Mutations in a minibinder against a bacterial PARP catalytic domain-containing protein

The surface covered by the binder combined helices, strands and adjoining loops of a bacterial PARP catalytic domain-containing protein. The binder was a helical minibinder of 77 residues.

Target sequence: MDREMQRYEFPWPDSEKGYNLFPQQLEDDPNVLFHGTAAENFDAIVNEGFKSAAELGSGTDLDFKLSSISYAKSSNQSLAHVCQIRDNGNGGDYVVFAVEFVSIQVPGIRNNPIDIHVDNPNIKPTIIGYCEIPSNYVFR

Starting binder sequence: GLSEEERFVKALYRILFKLYEKVDPEKASDEEFEKFLEEFKKEMSEDPDVSEEQLEKVNSIESRDEFQRKVFYYIFS

Every structure and outcome below reflects a computed view of the interface, and none came from a laboratory measurement. Each round mutated the running best, which was initially the starting binder.

Round 1. The mutations were F to D at position 17 in helix 1 and Q to Y at position 54 in helix 3, in a binder with no reliable placement on the target. Predicted affinity increased, and both were carried forward. Binder D17 rested against target P113, while binder Y54 made no lasting contact. Position 17 was the likelier contributor, although neither mutation was tested alone.

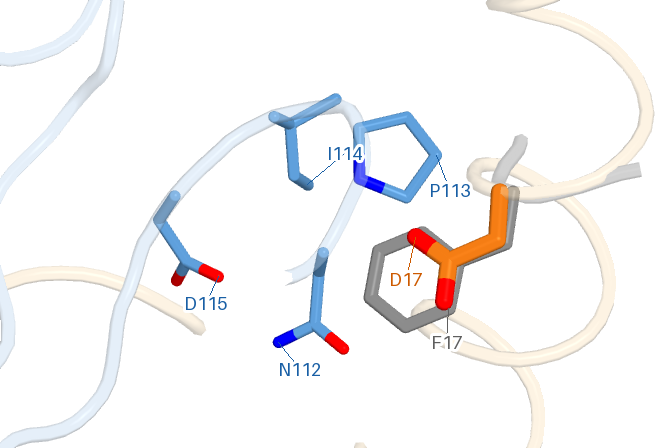
F to D at position 17, with the old side chain gray, the new one orange and target N112, P113, I114 and D115 blue. The close-ups each come from a single predicted structure, whose polar contacts are dashed; the description keeps to bonds found in a majority of the models.

Round 2. Helix 4 received Y to L at position 73 and F to Y at position 76. Binder Y73 had touched target H81, Q84, I85 and N88, and binder F76 had nestled among target A72, Q77, H81 and D115. The pair appeared highly detrimental to predicted binding. The variant could not be placed reliably, and either the lost ring or the added hydroxyl may have been responsible.

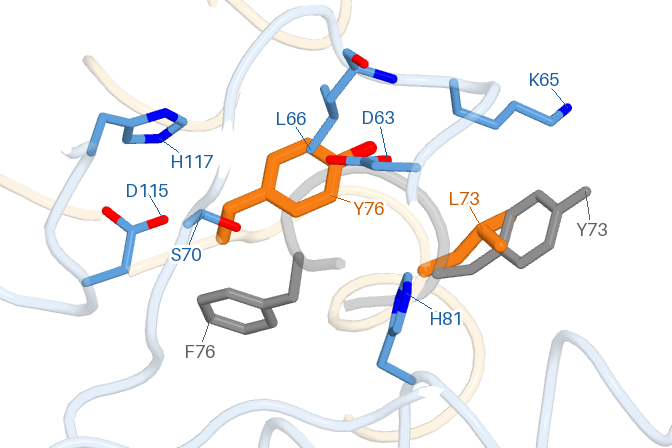
Y to L at position 73 and F to Y at position 76, overlaid on the earlier pose near target K65, H81 and D115.

Round 3. Q to S at position 68 in helix 4 accompanied F to Y at position 76. Binder Q68 had hydrogen-bonded to target N76 and touched target F139. Swapping these in was predicted to leave a much weaker binder. Again no dependable complex emerged, which cast suspicion on the shared tyrosine without isolating it.

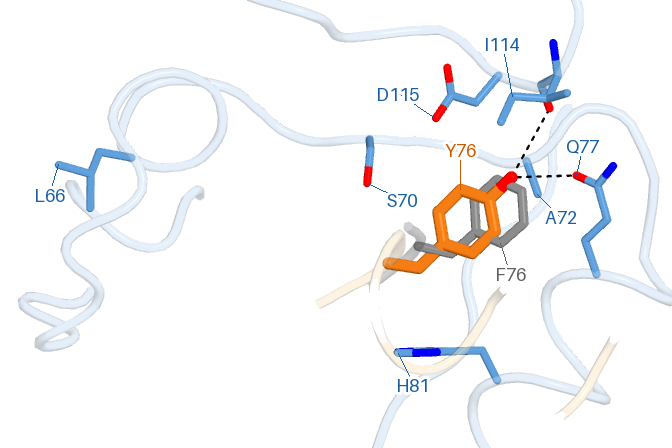
F to Y at position 76, with target A72, Q77, H81 and D115.

Round 4. Helix 1 received D to T at position 17, which touched target P113, and K to E at position 22, which had no stable partner. Computed affinity rose, and this variant became the running best. Binder T17 still met target P113, and binder E22 remained unengaged. Elsewhere, binder E26 gained hydrogen bonds to target N76 and Q77, while binder F72 and Y73 lost backbone bonds to target H81. The benefit may have been indirect and could not be assigned to either mutation.

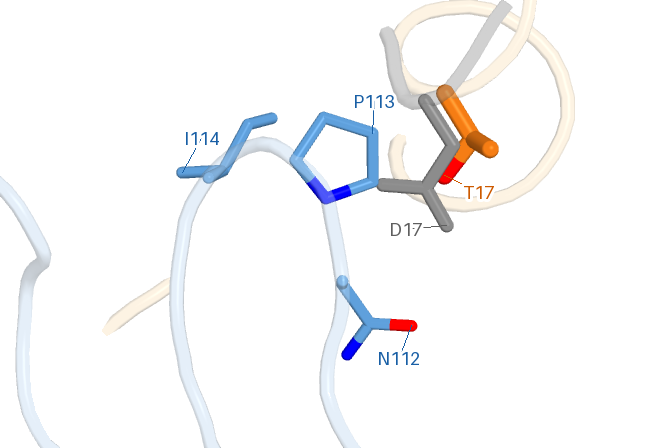
D to T at position 17, with target N112, P113 and I114.

Round 5. L to Y at position 16, a helix 1 contact with target I114, was paired with F to M at position 76, beside target H81. The combination appeared very harmful to modelled binding. Both new side chains kept their predecessors' partners, but binder Y13 traded its hydrogen bond with target H117 for one with N112, and binder E26 lost its bond to target Q77. Bulk at position 16 may have disturbed helix 1, or methionine may have replaced the flat ring poorly.

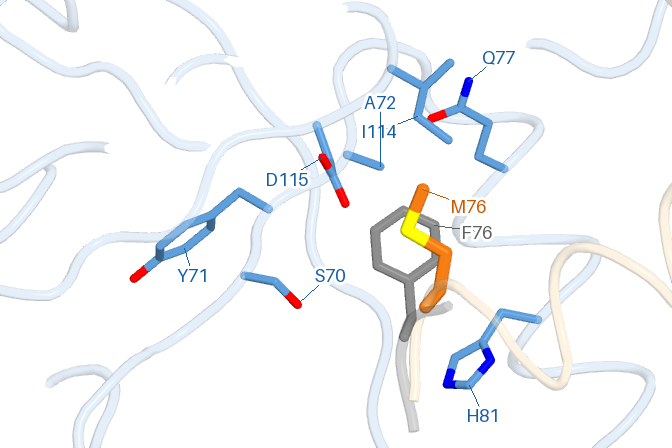
F to M at position 76, with target A72, Q77, H81 and D115.

Round 6. E to S at position 26 altered a loop residue that hydrogen-bonded to target N76 and Q77. The swap was expected to leave a weaker binder. Serine only grazed target N76, probably because it was too short to reach the amides that glutamate had engaged.

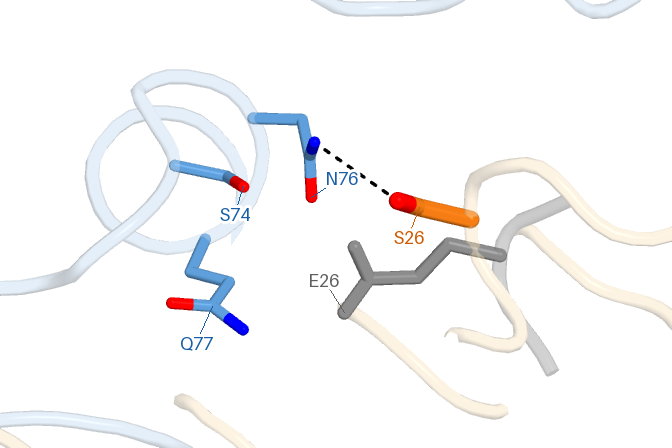
E to S at position 26, with target S74, N76 and Q77.

Round 7. Q to M at position 68 replaced the glutamine that bonded to target N76 and lay against F139. Predicted affinity increased, and the mutation joined the running best. Methionine contacted target N76, Q77 and F139, while binder E6 and Y13 gained packing against target L62 and F64, respectively. A flexible nonpolar chain beside the aromatic ring of target F139 seemed to outweigh the lost hydrogen bond.

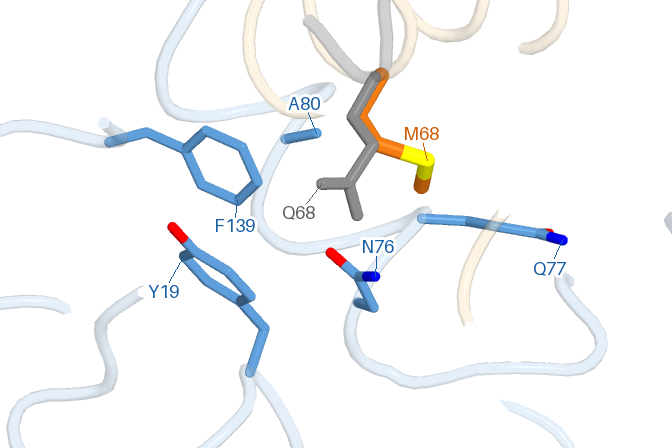
Q to M at position 68, with target N76, Q77 and F139.

Round 8. Y to V at position 20 changed a helix 1 residue lying against target I114. It appeared strongly detrimental to predicted binding. Valine made no persistent contact, the binder shifted, and binder F72 also lost touch with target I114. The large ring had probably helped seat both helices around that isoleucine.

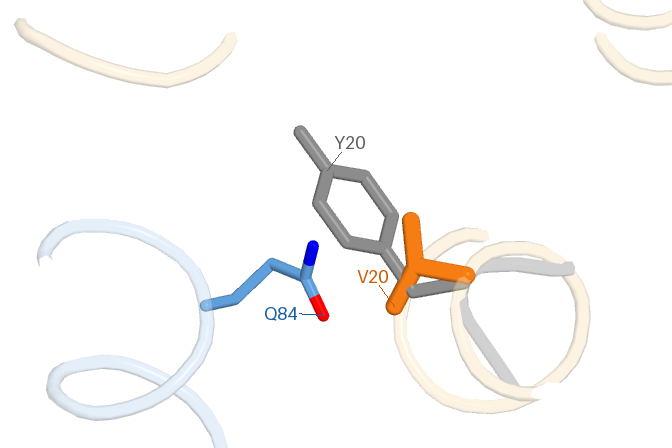
Y to V at position 20, with the earlier binder overlaid on the new pose and target Q84 drawn.

Round 9. The mutation was R to Q at position 69 in helix 4, where arginine lay along target Q84 and F139 and hydrogen-bonded to Q84 and the F139 backbone. Swapping in glutamine gave a far weaker predicted binder. It touched target A80, Q84 and F139 and bonded to D87, but the original hydrogen bonds disappeared, as did the bond from binder Y73 to target N88. Arginine's reach and hydrogen-bond donors likely suited this site better.

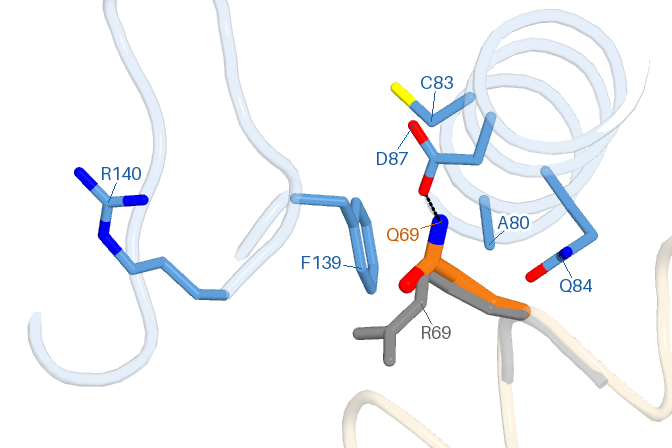
R to Q at position 69, with target A80, Q84, D87 and F139.

Round 10. Helix 1 received Y to T at position 13 and T to W at position 17. Binder Y13 had touched target F64 and hydrogen-bonded to D115 and H117, while binder T17 had met target P113. Computed affinity fell sharply relative to the running best, with no trustworthy arrangement of the complex. Threonine probably could not span the tyrosine's contacts, and tryptophan may have crowded the target loop.

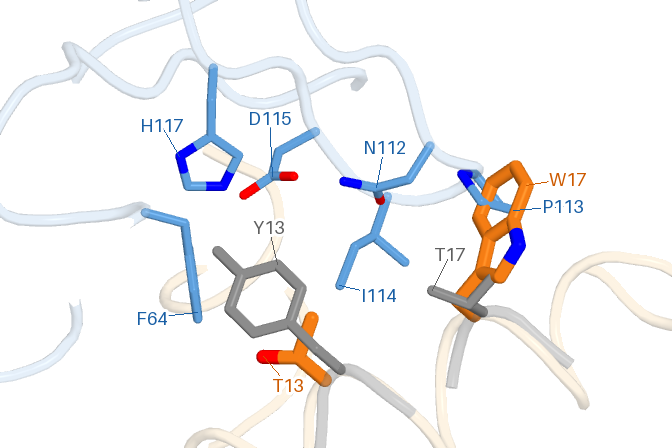
Y to T at position 13 and T to W at position 17, overlaid on the earlier pose near target F64, P113, D115 and H117.

Round 11. F to Y at position 72 in helix 4 came with S to N at position 77, the binder's last residue. The phenylalanine had contacted target Q77 and I114, and the serine backbone had bonded to target K65. The pair appeared detrimental to modelled binding. Asparagine formed hydrogen bonds with target K65, S68 and S70, but tyrosine lost target I114. The added polar contacts apparently did not make up for the altered packing.

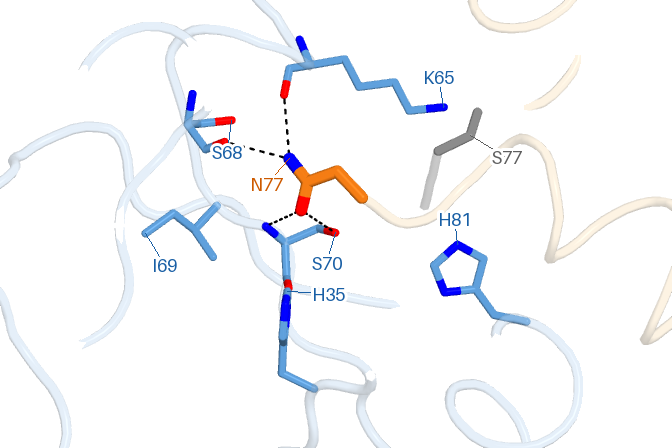
S to N at position 77, with the earlier binder overlaid on the new pose near target K65, S68 and S70.

Round 12. F to Y at position 72 was made alone, at the contact with target Q77 and I114. This swap was predicted to weaken the binder. Tyrosine lay against target Q77 and A80, again leaving I114, and the backbone bonds to target H81 rearranged. The hydroxyl probably disfavored the ring's position beside the nonpolar isoleucine.

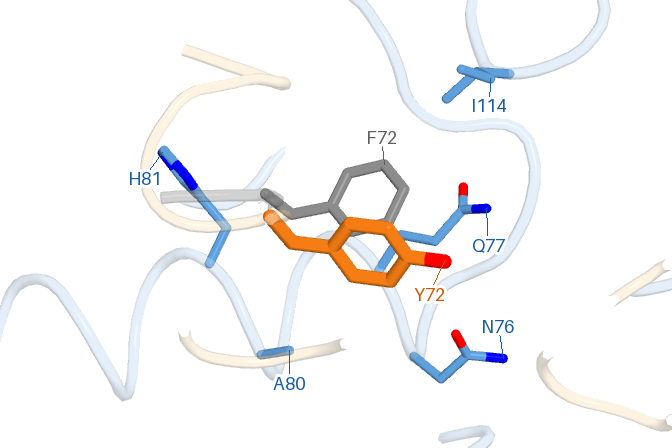
F to Y at position 72, with target Q77, A80, H81 and I114.

Round 13. D to N at position 65, a helix 4 contact with target F139 and R140, accompanied F to Y at position 72. Predicted affinity dropped steeply. Asparagine kept those neighbors and bonded to target Y19 and the R140 backbone, while binder Y73 lost its bond to target N88. The decline exceeded that in round 12, suggesting that a negative charge beside target R140 mattered.

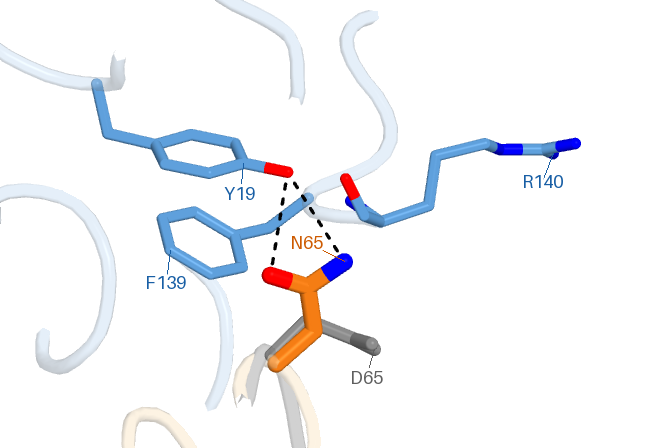
D to N at position 65, with target Y19, F139 and R140.

Round 14. F to Y at position 72 and F to Y at position 76 added hydroxyls to rings that both touched target Q77. Together they appeared severely detrimental to computed binding. No reliable placement remained, as in every variant with binder Y76, which suggested that its site had little room for a hydroxyl.

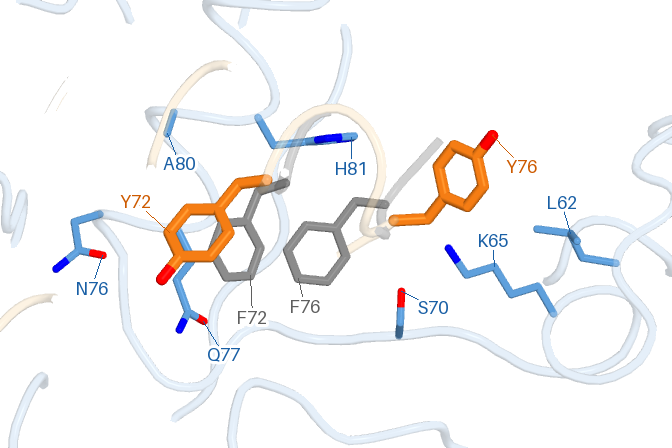
F to Y at positions 72 and 76, with target S70, Q77, A80 and H81.

Round 15. R to A at position 69, the partner of target Q84 and F139, was combined with F to Y at position 72. Swapping in both was expected to leave a much weaker binder. The complex became uncertain, unlike that with the tyrosine alone, consistent with arginine acting as an anchor.

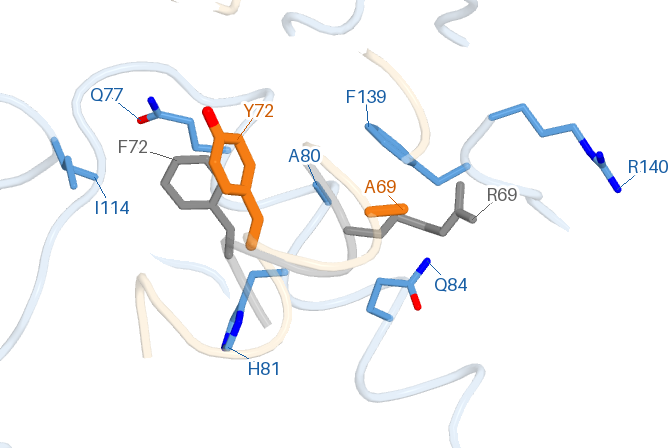
R to A at position 69 and F to Y at position 72, with target Q77, Q84, I114 and F139.

Round 16. E to F at position 21, a helix 1 contact with target P113, was paired with F to Y at position 72. Modelled affinity decreased greatly, and no well-defined binding mode remained. Comparison with round 12 implicated position 21, perhaps because a bulky nonpolar ring fitted that edge poorly.

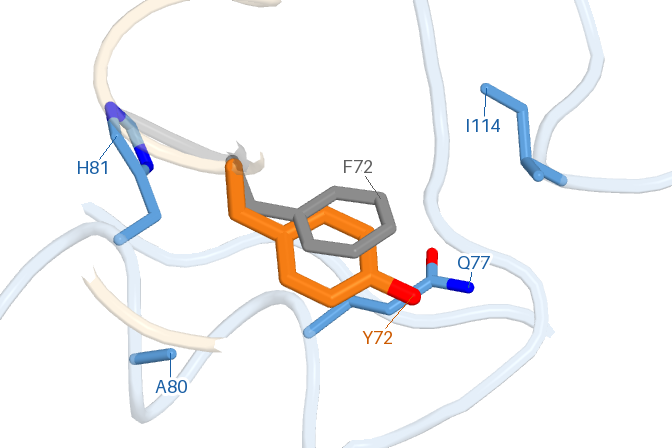
F to Y at position 72, overlaid on the earlier pose near target Q77, A80, H81 and I114.

Round 17. E to I at position 21, beside target P113, came with R to V at position 69, beside target Q84 and F139. The pair appeared highly unfavorable for predicted binding, and the binder could not be placed with confidence. Loss of arginine was a plausible cause, although both new residues were also β-branched, a shape that tends to destabilize helices.

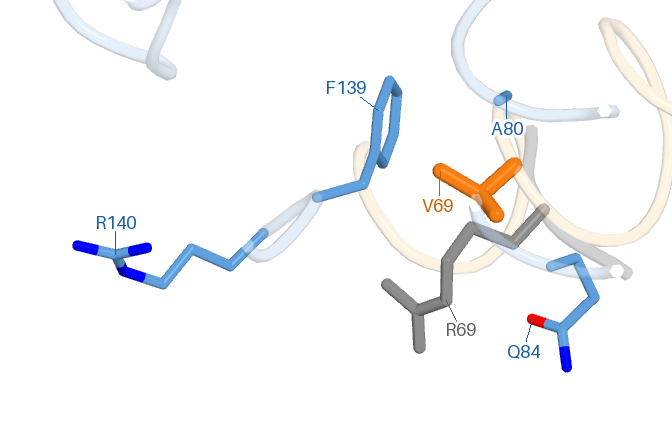
R to V at position 69, overlaid on the earlier pose near target A80, Q84, F139 and R140.

The best design overall came from round 7. It had a confidently modelled interface and far better predicted binding than the start. It carried F to T at position 17, K to E at position 22, Q to Y at position 54 and Q to M at position 68.

Final binder sequence: GLSEEERFVKALYRILTKLYEEVDPEKASDEEFEKFLEEFKKEMSEDPDVSEEYLEKVNSIESRDEFMRKVFYYIFS

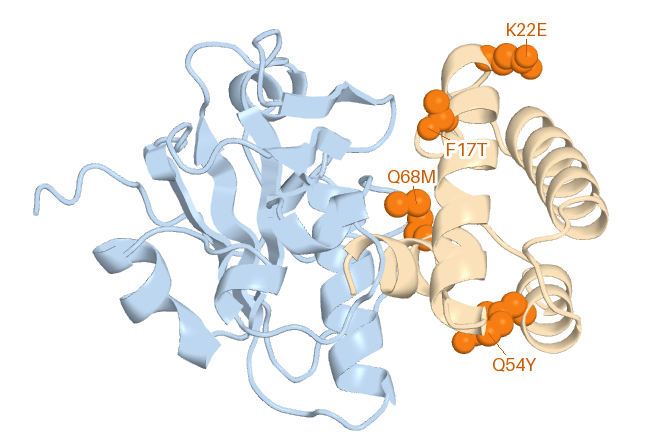
The final complex, with the target pale blue, the binder pale orange and side chains that differ from the start as orange spheres.

The predictions favored an interface carried by binder helices 1 and 4. On helix 4, single mutations supported methionine at position 68 against target F139, arginine at 69 for target Q84 and the F139 backbone, and phenylalanine at 72 against target I114. Paired mutations pointed less directly to aspartate at 65 beside target R140 and phenylalanine at 76 beside target H81.

Elsewhere, the predictions favored a large ring at binder position 20 against target I114 and a long hydrogen-bond acceptor, glutamate, at 26 near target Q77. Binder Y13 and Y73 combined packing with hydrogen bonds, and binder T17 and E21 met target P113, although none was varied alone. The changes to avoid were shorter side chains at positions 20, 26 and 69, a hydroxyl on the ring at 72 and probably at 76, and, more tentatively, loss of the acidic residues at 21 and 65.